# Reading an Antibody Interface, One Swap at a Time

The target is UPF0102 protein KDK70_00660, from unclassified Myxococcales.

Target sequence: MERIVAEHLAAHGLEIVARNYASAGAEVDLVARASAVAGAPTYVFIEVRSRSSAEHGDPAETVDRRKQRRIIRAATAWLVEHDLWERVEIRFDVVTVTGDEPPRWIPGAFEA

Starting binder, an antibody Fv with heavy chain (H:) and light chain (L:), each numbered sequentially from its first residue: VH: EVQLVESGGGLVKPGGSLKLSCAASGFTISSYGMSWVRQTPEKRLEWVAMITGRLGSTYYPDSVKGRFTISRDNAKNTLYLQMSSLRSEDTAMYYCARGLFINFFYYWGQGTLVTVSA VL: DIQMTQSPASQSASLGESVTITCLASQTVNILVAWYQQKPGKSPQLLIYAAYKLRDGVPSRFSGSGSGTKFSFKISSLQAEDFVSYYCQQADIGTATFGGGTKLEIK

The predicted pose of the binder on its target:
């Protein structure tokens, strides 16, 4: 699942720089980098979700606030560990995979 | 060079209103978490409002919720704090501060003084 | 609301000594703690973020540690300019709570 998403993102110009990062009880599925022509690169923290067809309707595609907090904490730890805090742009994305359909990519799905 | 300059402080009576401004330069305010933090005469630091960068979601502690409103004008690169129903305990130096998506406040203005007294 | 209990409220020390300031959070805040220095008449200035990380330009005599609920801030080899006030702050998402402050005074 995450491998399919990673390949999809890479095909669209994001460089995957970490997978299944975990720190201090928090985790994020993928970390990617979008290079900028000028200025600082953007680091993208991605939550990968799977669902069978339309059984959830859709507000379920939003990540609940408790899960968002865990992802945000993991992103903070990752940026600090790599000396990137306050030096890069960041974004939080959600990618949903439903059965055999192409991944549904929601850039900027939530914000801290 | 990042700069934050607060203005709009002054003397106001209890129950009154006041609007503070923070002019930002050297960065785009809609890319960062912006906050107001006050320091009381007893030197306690209290965060009183935050607005998130991209989505503009707002957060307040219970002590000011319903009385204070943070807002911004992205075209003027300016942050605001609308204060109403002011009380004597709102007397403080009010700072504009910049974080990222976590409130590690890297940059602070020099503050604007608000005095609430009869 | 998360409370930050900072101790001591004041501390006396001599040049060249070391001091440690402690903050206790009322619930876990992971590593989301910052430490600030405030000189008289000035706004606070960030020294340490994410519990242990020094902001660029901060002298290495300053250090921070801790995670979860207990956090420590240490100044080694005290210099004359260090005898000012210090605050901890939790930085959990959508909130910020400061400790009560510590005034460091020269003996």
């Amino acid at each position: 699942m995450e491998r399919i998403v990673a390949e999809h993102l890479a095909a669209h110009g994001l460089e995957i720089v970490a997978r299944n990062y975990a720190s201090a009880g928090a985790e994020v599925d993928l970390v990617a980098r979008a290079s900028a022509v000028a200025g600082a690169p953007t680091y993208v923290f991605i939550e990968v979700r799977s669902r069978s067809s339309a059984e959830h309707g859709d507000p379920a595609e939003t990540v609940d606030r408790r899960k968002q907090r865990r992802i945000i904490r993991a992103a903070t730890a990752w940026l600090v560990e790599h000396d990137l805090w306050e030096r890069v742009e960041i974004r939080f994305d959600v990618v949903t995979v439903t059965g055999d359909e192409p991944p549904r990519w929601i850039p900027g799905a939530f914000e801290a | 060079e990042v700069q934050l300059v607060e203005s709009g402080g002054g003397l106001v009576k209890p129950g009154g209103s006041l609007k503070l401004s923070c002019a930002a330069s050297g960065f785009t305010i809609s890319s960062y978490g912006m906050s107001w933090v006050r320091q009381t005469p007893e030197k306690r630091l209290e965060w009183v409002a935050m607005i998130t960068g991209r989505l503009g979601s707002t957060y307040y502690p219970d002590s000011v919720k319903g009385r204070f409103t943070i807002s911004r004008d992205n075209a003027k690169n300016t942050l605001y704090l609308q204060m109403s129903s002011l009380r004597s305990e709102d007397t403080a130096m009010y700072y504009c501060a910049r974080g990222l998506f976590i409130n590690f406040f890297y940059y602070w203005g020099q503050g604007t003084l608000v005095t609430v007294s009869a | 609301d998360i409370q930050m209990t900072q101790s001591p409220a004041s501390q006396s020390a001599s040049l060249g000594e070391s001091v440690t300031i402690t903050c206790l959070a009322s619930q876990t805040v992971n590593i989301l703690v910052a430490w600030y220095q405030q000189k008289p008449g000035k706004s606070p200035q960030l020294l340490i973020y994410a519990a242990y990380k020094l902001r660029d330009g901060v002298p290495s005599r300053f250090s921070g540690s801790g995670s979860g609920t207990k956090f420590s801030f240490k100044i080694s080899s005290l210099q004359a300019e260090d005898f000012v006030s210090y605050y901890c702050q939790q930085a959990d998402i959508g909130t910020a709570t400061f400790g009560g402050g510590t005034k460091l005074e020269i003996k």

Every structure and every binding outcome below is computed from modelled complexes of target and binder; none has been measured.

## Round 1: L:I93→Y

With respect to the target, does the L:I93→Y variant of the binder bind more tightly than the starting design, which is the current lead?

Prediction: No; binding is expected to be weaker, so isoleucine stays. L:I93 sits in CDR-L3, where its side chain rests against the target's R69, I72 and A112 and its backbone hydrogen-bonds to R69. The model can't place the tyrosine reliably, so its new contacts remain unknown. A plausible reason for the loss is size: tyrosine is a good deal bulkier than isoleucine and may not fit in the same space.

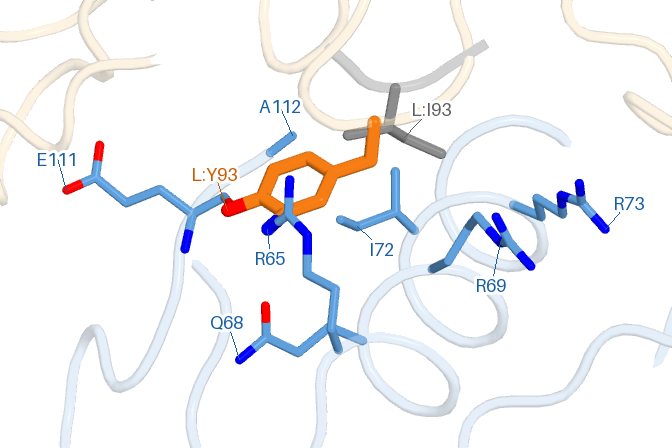
Close-up of L:I93→Y, with the old side chain in gray, the new one in orange and target residues including R69, I72 and A112 in blue. Here and below, any dashes link polar atoms that lie close in one sampled model; the text goes by what most predictions agree on, which may be fewer bonds.

## Round 2: L:Y52→E

Does the L:Y52→E variant still hold onto the target as well as before?

Prediction: No, it is expected to hold on far less well, and the lead keeps its tyrosine. L:Y52 belongs to CDR-L2 and makes only slight contact with the target's V80. The position of the glutamate is uncertain in the model, so there is no new contact to read. Putting a negative charge near a hydrophobic valine probably doesn't help, but such a light contact doesn't account for so large a drop.

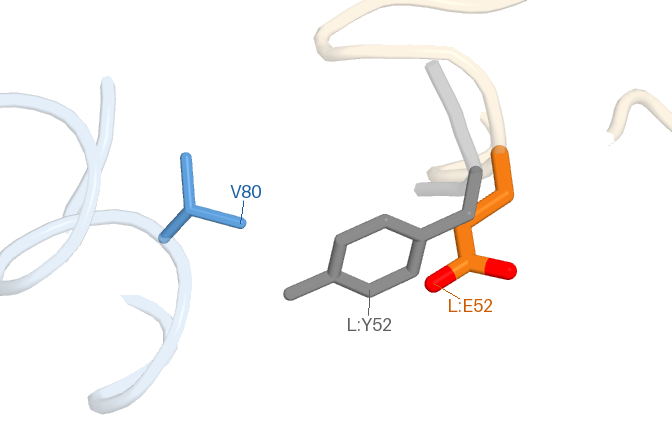
Close-up of L:Y52→E beside the target's V80.

## Round 3: H:G53→P

Say what H:G53→P does to the interaction with the target.

Prediction: It tightens the interaction, and the variant becomes the current lead. H:G53 lies in CDR-H2, where its backbone hydrogen-bonds to the target's E111. Proline gives up that bond and only grazes E111. Elsewhere, the side chain of H:Y59 gains a hydrogen bond to the backbone of A112, while H:R54 loses its bond to the backbone of G108 and its packing there, and H:F101 loses contact with A112. On balance the contacts don't explain the gain. Proline is a rigid residue, so a steadier loop is one possibility.

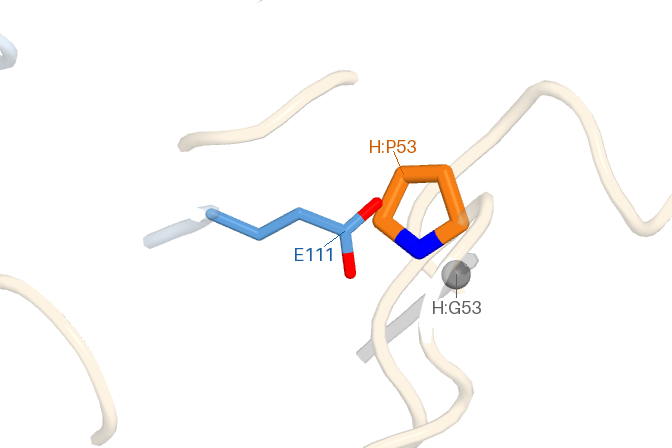
Close-up of H:G53→P beside the target's E111.

## Round 4: H:L100→V

What does H:L100→V do to the strength of the complex?

Prediction: It weakens it, so the lead, now carrying H:P53, keeps leucine here. H:L100 is in CDR-H3 and packs against the target's W85. Valine touches E86 instead. Around it the contacts reshuffle: H:R54 regains its bond to the backbone of G108, H:F101 regains A112 and H:Y106 hydrogen-bonds to W85, but H:Y59 loses its bond to the backbone of A112, H:R98 its salt bridge with E86, and H:F101 its contact with A75. The likely cost is size, since the shorter side chain no longer covers the tryptophan.

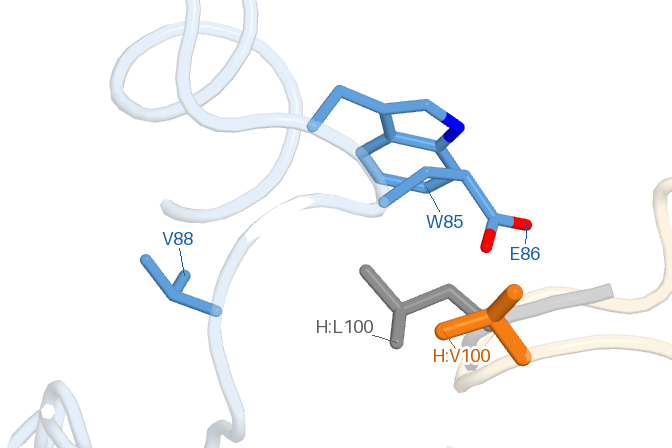
Close-up of H:L100→V, with the target's W85, E86 and V88.

## Round 5: H:R98→P

With respect to the target, does the H:R98→P variant bind more tightly than the running best?

Prediction: No; binding is expected to be far weaker, and arginine stays. H:R98, in CDR-H3, forms a salt bridge with the target's E86, a pairing of opposite charges. The model gives no dependable position for the proline, but its side chain is uncharged and can't replace that pairing. Losing the positive charge is probably part of the cost.

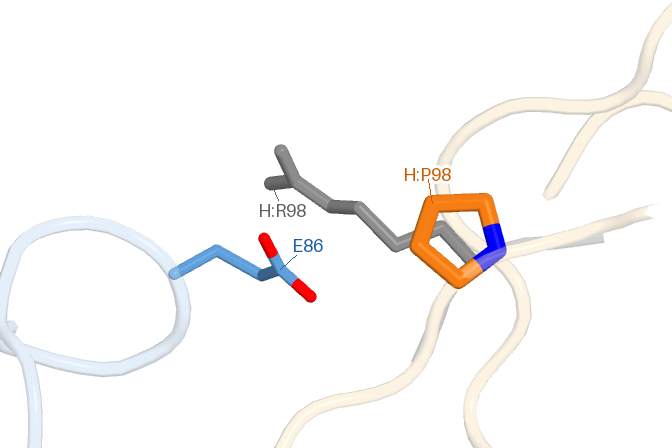
Close-up of H:R98→P, laid onto the earlier design's pose, beside the target's E86.

## Round 6: H:G99→L + H:Y106→N + L:Y52→F + L:I93→R

Four swaps arrive together. Does the H:G99→L + H:Y106→N + L:Y52→F + L:I93→R variant still hold onto the target as well as before?

Prediction: No, it is expected to hold on far less well, and none of the four is kept. In CDR-H3, H:G99 makes slight contact with the target's E86, and H:Y106 packs on W85 and E86. In the light chain, L:Y52 lightly touches V80, and L:I93 packs on R69, I72 and A112 while its backbone bonds to R69. None of the new side chains is placed with confidence. Arginine at L:93 would bring positive charge near the target's own R69, which may hurt, but this round can't say which swap does the damage.

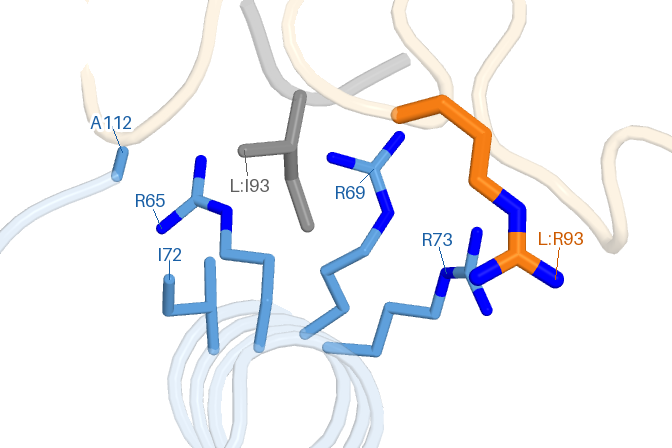
Close-up of L:I93→R, laid onto the earlier design's pose, with target residues including R65, R69, I72 and R73.

## Round 7: H:L100→G

Say what H:L100→G does to the interaction with the target.

Prediction: It loosens the interaction, so leucine stays in the lead. Where H:L100 packs on the target's W85, glycine makes only a light touch on E86. Some contacts appear elsewhere: H:F101 with A112, L:L32 with R73 and L:Y52 with V80. Others go: the bond from H:Y59 to the backbone of A112, the packing of L:Y49 on V80, and the backbone bond from L:I93 to R69. As with valine, the probable problem is size, because glycine has no side chain with which to cover W85.

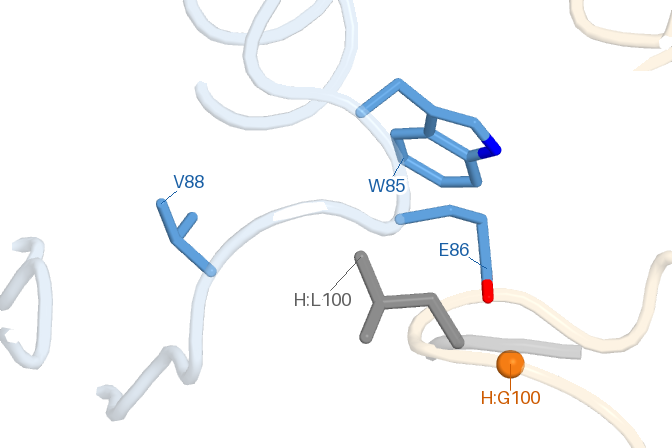
Close-up of H:L100→G, with the target's W85, E86 and V88.

## Round 8: H:L55→R

What does H:L55→R do to the strength of the complex?

Prediction: Nothing notable; the computed strength is about the same, and the lead keeps leucine. H:L55, in CDR-H2, packs on the target's F110 and E111, and its backbone hydrogen-bonds to E111. Arginine still packs on E111 but gives up F110 and the backbone bond, while H:I102 picks up contact with T76. Arginine's positive charge near the negative E111 may make up for what is lost, although the model shows no salt bridge between them.

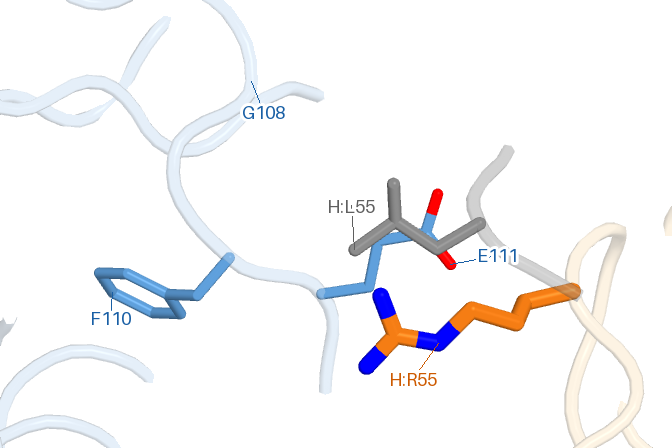
Close-up of H:L55→R, with the target's G108, F110 and E111.

## Round 9: H:G33→L

With respect to the target, does the H:G33→L variant bind more tightly than the running best?

Prediction: Yes, it is expected to bind more tightly, and it becomes the current lead. H:G33 is in CDR-H1, and neither the glycine nor the leucine has a steady contact with the target. The one change listed at the interface is unhelpful on its face: L:D56 now lies near the target's D83, and both are negative. The contacts therefore don't explain the gain. Leucine may act inside the antibody, by packing against its neighbors, but that is a guess.

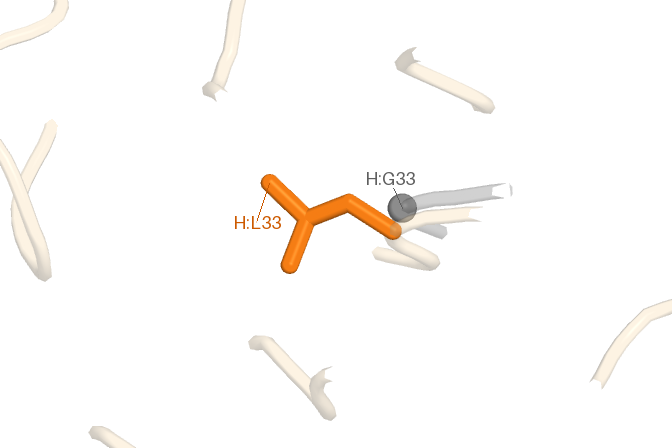
Close-up of H:G33→L, where no target residue is close enough to be drawn.

## Round 10: H:F101→H

Does the H:F101→H variant still hold onto the target as well as before?

Prediction: No, it is expected to hold on far less well, so phenylalanine stays. H:F101, in CDR-H3, packs on seven target residues: I72, A75, T76, L79, W85, I90 and F92. Histidine keeps only I90. H:R54 gains a bond to the backbone of G108, H:L100 reaches E86 and H:Y106 bonds to W85, yet H:L55 loses F110, H:Y59 its bond to the backbone of A112, and H:R98 its salt bridge with E86. Histidine is more polar than phenylalanine, which probably suits this mostly hydrophobic patch poorly.

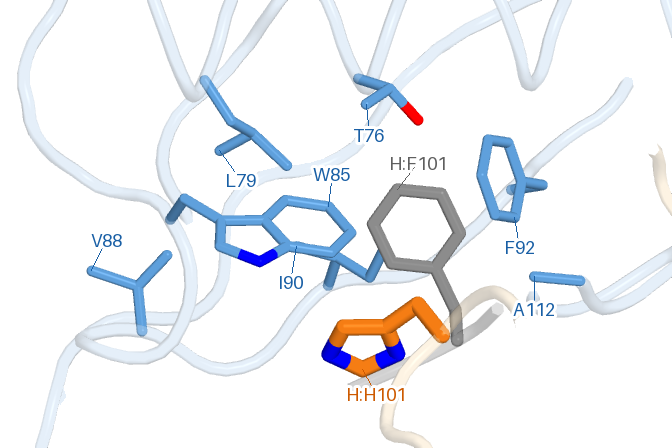
Close-up of H:F101→H, with target residues including L79, W85, I90 and F92.

## Round 11: L:I93→D

Say what L:I93→D does to the interaction with the target.

Prediction: It tightens the interaction, and aspartate joins H:P53 and H:L33 in the current lead. That happens even though visible contacts are lost. Isoleucine's packing on the target's R69, I72 and A112 goes, as does its backbone bond to R69, leaving aspartate with a slight touch on R69. H:Y59 also loses its bond to the backbone of A112, while the uneasy closeness of L:D56 and the target's D83 disappears. A negative charge near the positive R69 is a reasonable explanation, though no salt bridge is modelled.

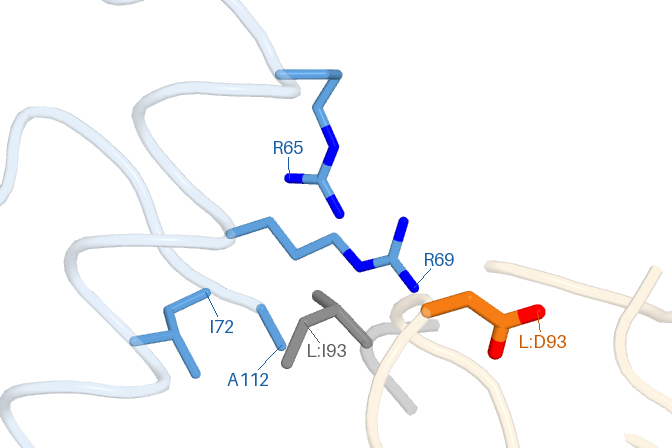
Close-up of L:I93→D, with the target's R65, R69, I72 and A112.

## Round 12: H:L100→R

What does H:L100→R do to the strength of the complex?

Prediction: It weakens it greatly, and leucine stays. In the current lead, H:L100 packs on the target's W85 and its backbone bonds to E86. Arginine looks busier: it packs on E86, forms salt bridges with E86 and E89, and bonds to the backbone of V88. But its contact with W85 is gone, H:R98 loses its salt bridge with E86, H:F101 loses A75, and H:Y106 trades its packing on W85 for a hydrogen bond. The likely lesson is that charge pairs don't replace nonpolar cover over the tryptophan.

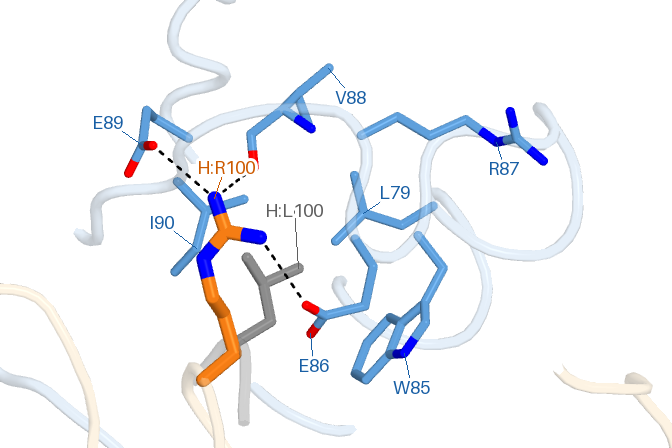
Close-up of H:L100→R, with target residues including W85, E86, V88 and E89.

## Round 13: L:D92→Q

With respect to the target, does the L:D92→Q variant bind more tightly than the running best?

Prediction: No; binding is expected to be far weaker, and aspartate stays. L:D92, in CDR-L3, packs on the target's R69 and forms salt bridges with both R69 and R73. The glutamine isn't placed reliably, but its chemistry is clear: it is polar and neutral. Without the negative charge it can't form either salt bridge, which probably accounts for much of the loss.

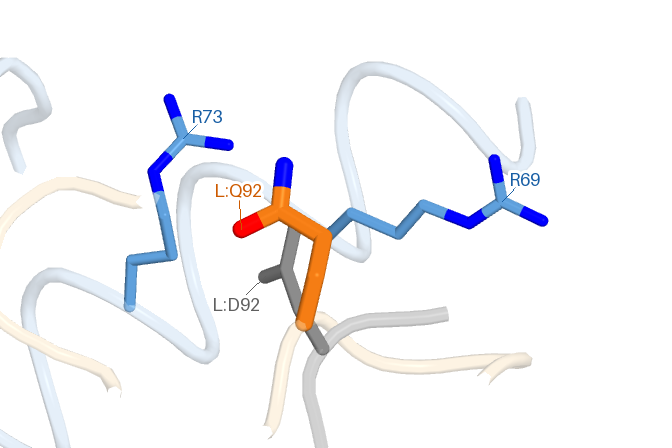
Close-up of L:D92→Q, with the target's R69 and R73.

## Round 14: H:S57→N + H:L100→Y + H:Y106→A + L:N30→S

Does the H:S57→N + H:L100→Y + H:Y106→A + L:N30→S variant still hold onto the target as well as before?

Prediction: Yes, and even better; all four swaps enter the current lead. H:57, in CDR-H2, has no steady target contact before or after. At H:100, tyrosine packs on the target's W85, E86 and I90, and its side chain bonds to the backbone of E86 and V88. At H:106, alanine gives up tyrosine's packing on W85 and E86 for a light touch on E86. In CDR-L1, L:S30 keeps both the bond to the backbone of A24 and the packing on R73. Nearby, L:I31 gains A24 and L:A50 loses V80. Tyrosine, both aromatic and able to hydrogen-bond, shows the clearest new contacts, but the swaps came together and the gain can't be assigned to one.

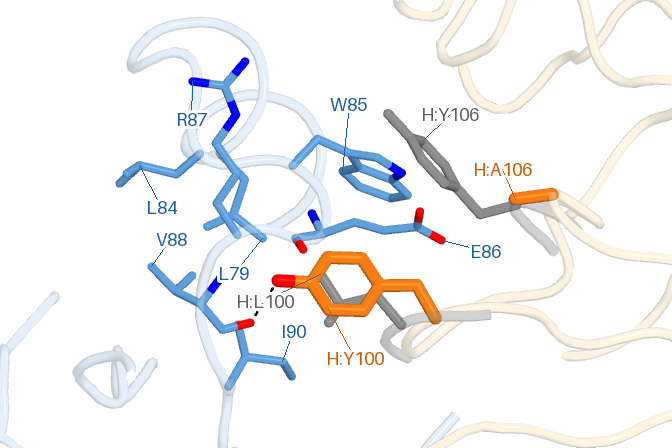
Close-up of H:L100→Y and H:Y106→A, with target residues including W85, E86, V88 and I90.

## Round 15: H:A106→R

Say what H:A106→R does to the interaction with the target.

Prediction: Nothing notable; the interaction is expected to hold as it was, and the lead keeps alanine. H:A106 only grazes the target's E86, whereas arginine packs on E86 and forms a salt bridge with it. On paper that looks like a gain. Charged groups must give up water to pair, which may cancel the benefit, but the contacts alone don't settle it.

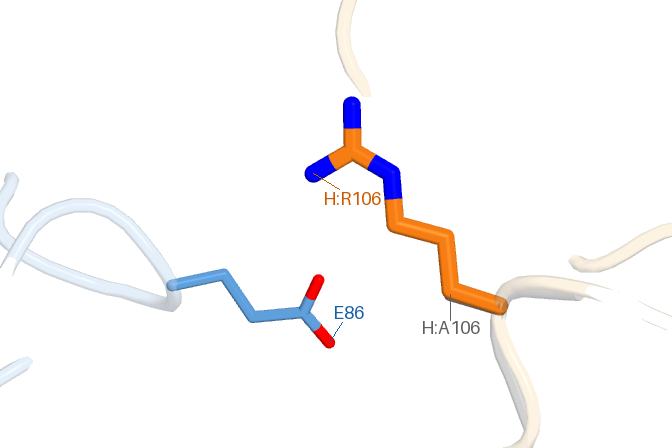
Close-up of H:A106→R beside the target's E86.

## Round 16: H:R54→K + H:R98→F + H:F104→N + L:Y49→F

What does H:R54→K + H:R98→F + H:F104→N + L:Y49→F do to the strength of the complex?

Prediction: It weakens it greatly, and none of the four is kept. In CDR-H2, H:K54 keeps the backbone bond to the target's E111 but loses arginine's packing on G108 and its side-chain bond to the backbone there. In CDR-H3, H:R98 has only a slight touch on E86 in this lead, and phenylalanine has none. H:F104 packs on W85, while asparagine scarcely reaches it. In the light-chain framework, L:F49 keeps tyrosine's contacts with V80 and W85. Farther off, H:Y100 loses its bond to the backbone of E86, H:F101 loses A75 and L:S30 loses its bond to the backbone of A24, against small gains by L:I31 on T76 and L:D92 on R73. Replacing an aromatic with polar asparagine at W85 is a likely contributor, but the swaps can't be separated.

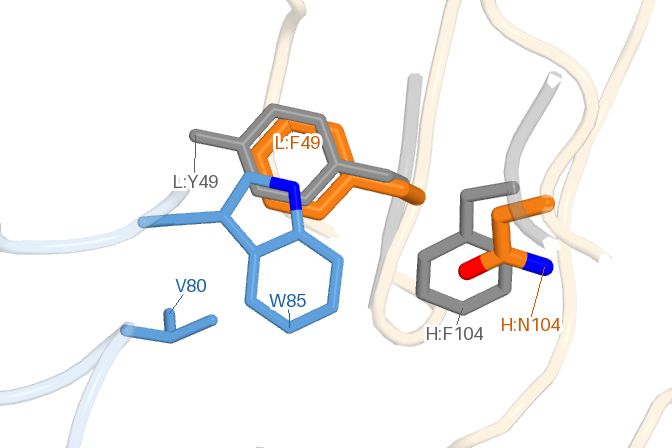
Close-up of L:Y49→F and H:F104→N, with the target's V80 and W85.

## Round 17: L:Y49→K

With respect to the target, does the L:Y49→K variant bind more tightly than the running best?

Prediction: No, binding is expected to be essentially unchanged, and the lead keeps tyrosine. L:Y49 packs on the target's V80 and W85; lysine loses V80 but stays on W85. Lysine's long carbon chain can still offer nonpolar contact, which may be why the swap costs so little.

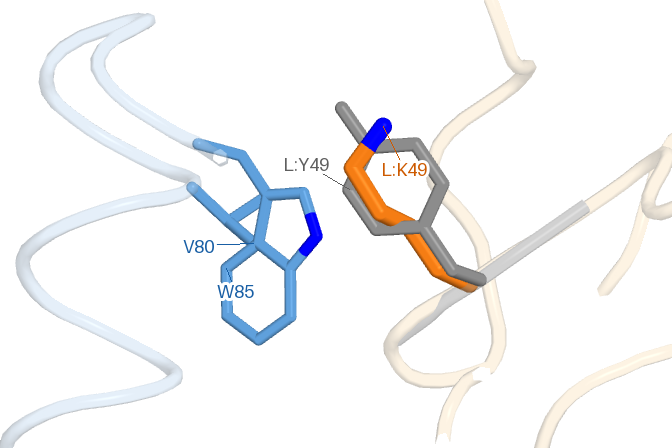
Close-up of L:Y49→K, with the target's V80 and W85.

## The best design, and what this target wants

The best design overall is the lead from round 14. It carries H:G33→L, H:G53→P, H:S57→N, H:L100→Y, H:Y106→A, L:N30→S and L:I93→D, and it is predicted to bind far better than the start.

Final binder sequence: VH: EVQLVESGGGLVKPGGSLKLSCAASGFTISSYLMSWVRQTPEKRLEWVAMITPRLGNTYYPDSVKGRFTISRDNAKNTLYLQMSSLRSEDTAMYYCARGYFINFFAYWGQGTLVTVSA VL: DIQMTQSPASQSASLGESVTITCLASQTVSILVAWYQQKPGKSPQLLIYAAYKLRDGVPSRFSGSGSGTKFSFKISSLQAEDFVSYYCQQADDGTATFGGGTKLEIK

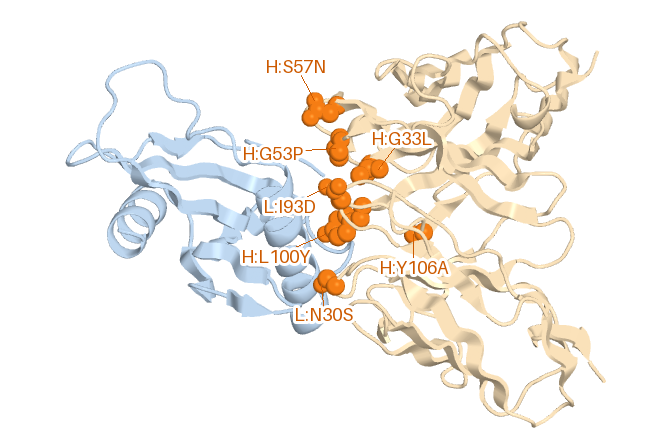
The whole final complex, with the target in pale blue, the binder in pale orange and the side chains that differ from the start as orange spheres.

The predictions favor a nonpolar, aromatic center in CDR-H3. H:101 wants phenylalanine against the target's hydrophobic patch, and histidine is a poor substitute. H:100 wants a side chain large enough to cover W85: valine and glycine fall short, arginine does worse still, and tyrosine looks best, though it was tried only alongside other swaps. H:104 probably wants its aromatic ring too, on the evidence of a mixed round.

At the target's R69 and R73, the predictions favor negative charge. L:D92 should stay acidic, and aspartate at L:93 helps even with few visible contacts. Tyrosine is unfavorable at L:93, and arginine appeared there only in a mixed round that failed badly.

Salt bridges with the target's E86 are a less dependable guide. Proline at H:98 is costly, yet a new arginine at H:106 adds nothing, and one at H:100 does harm. A charge pair is worth little if it costs the cover over W85.

In CDR-H2, proline at H:53 is favored, and H:55 tolerates either leucine or arginine. H:R54 is best left alone, though its only test was in company. In the light chain, L:49 accepts lysine, while glutamate at L:52 is to be avoided. Finally, leucine at H:33 is a reminder that a helpful swap need not touch the target at all.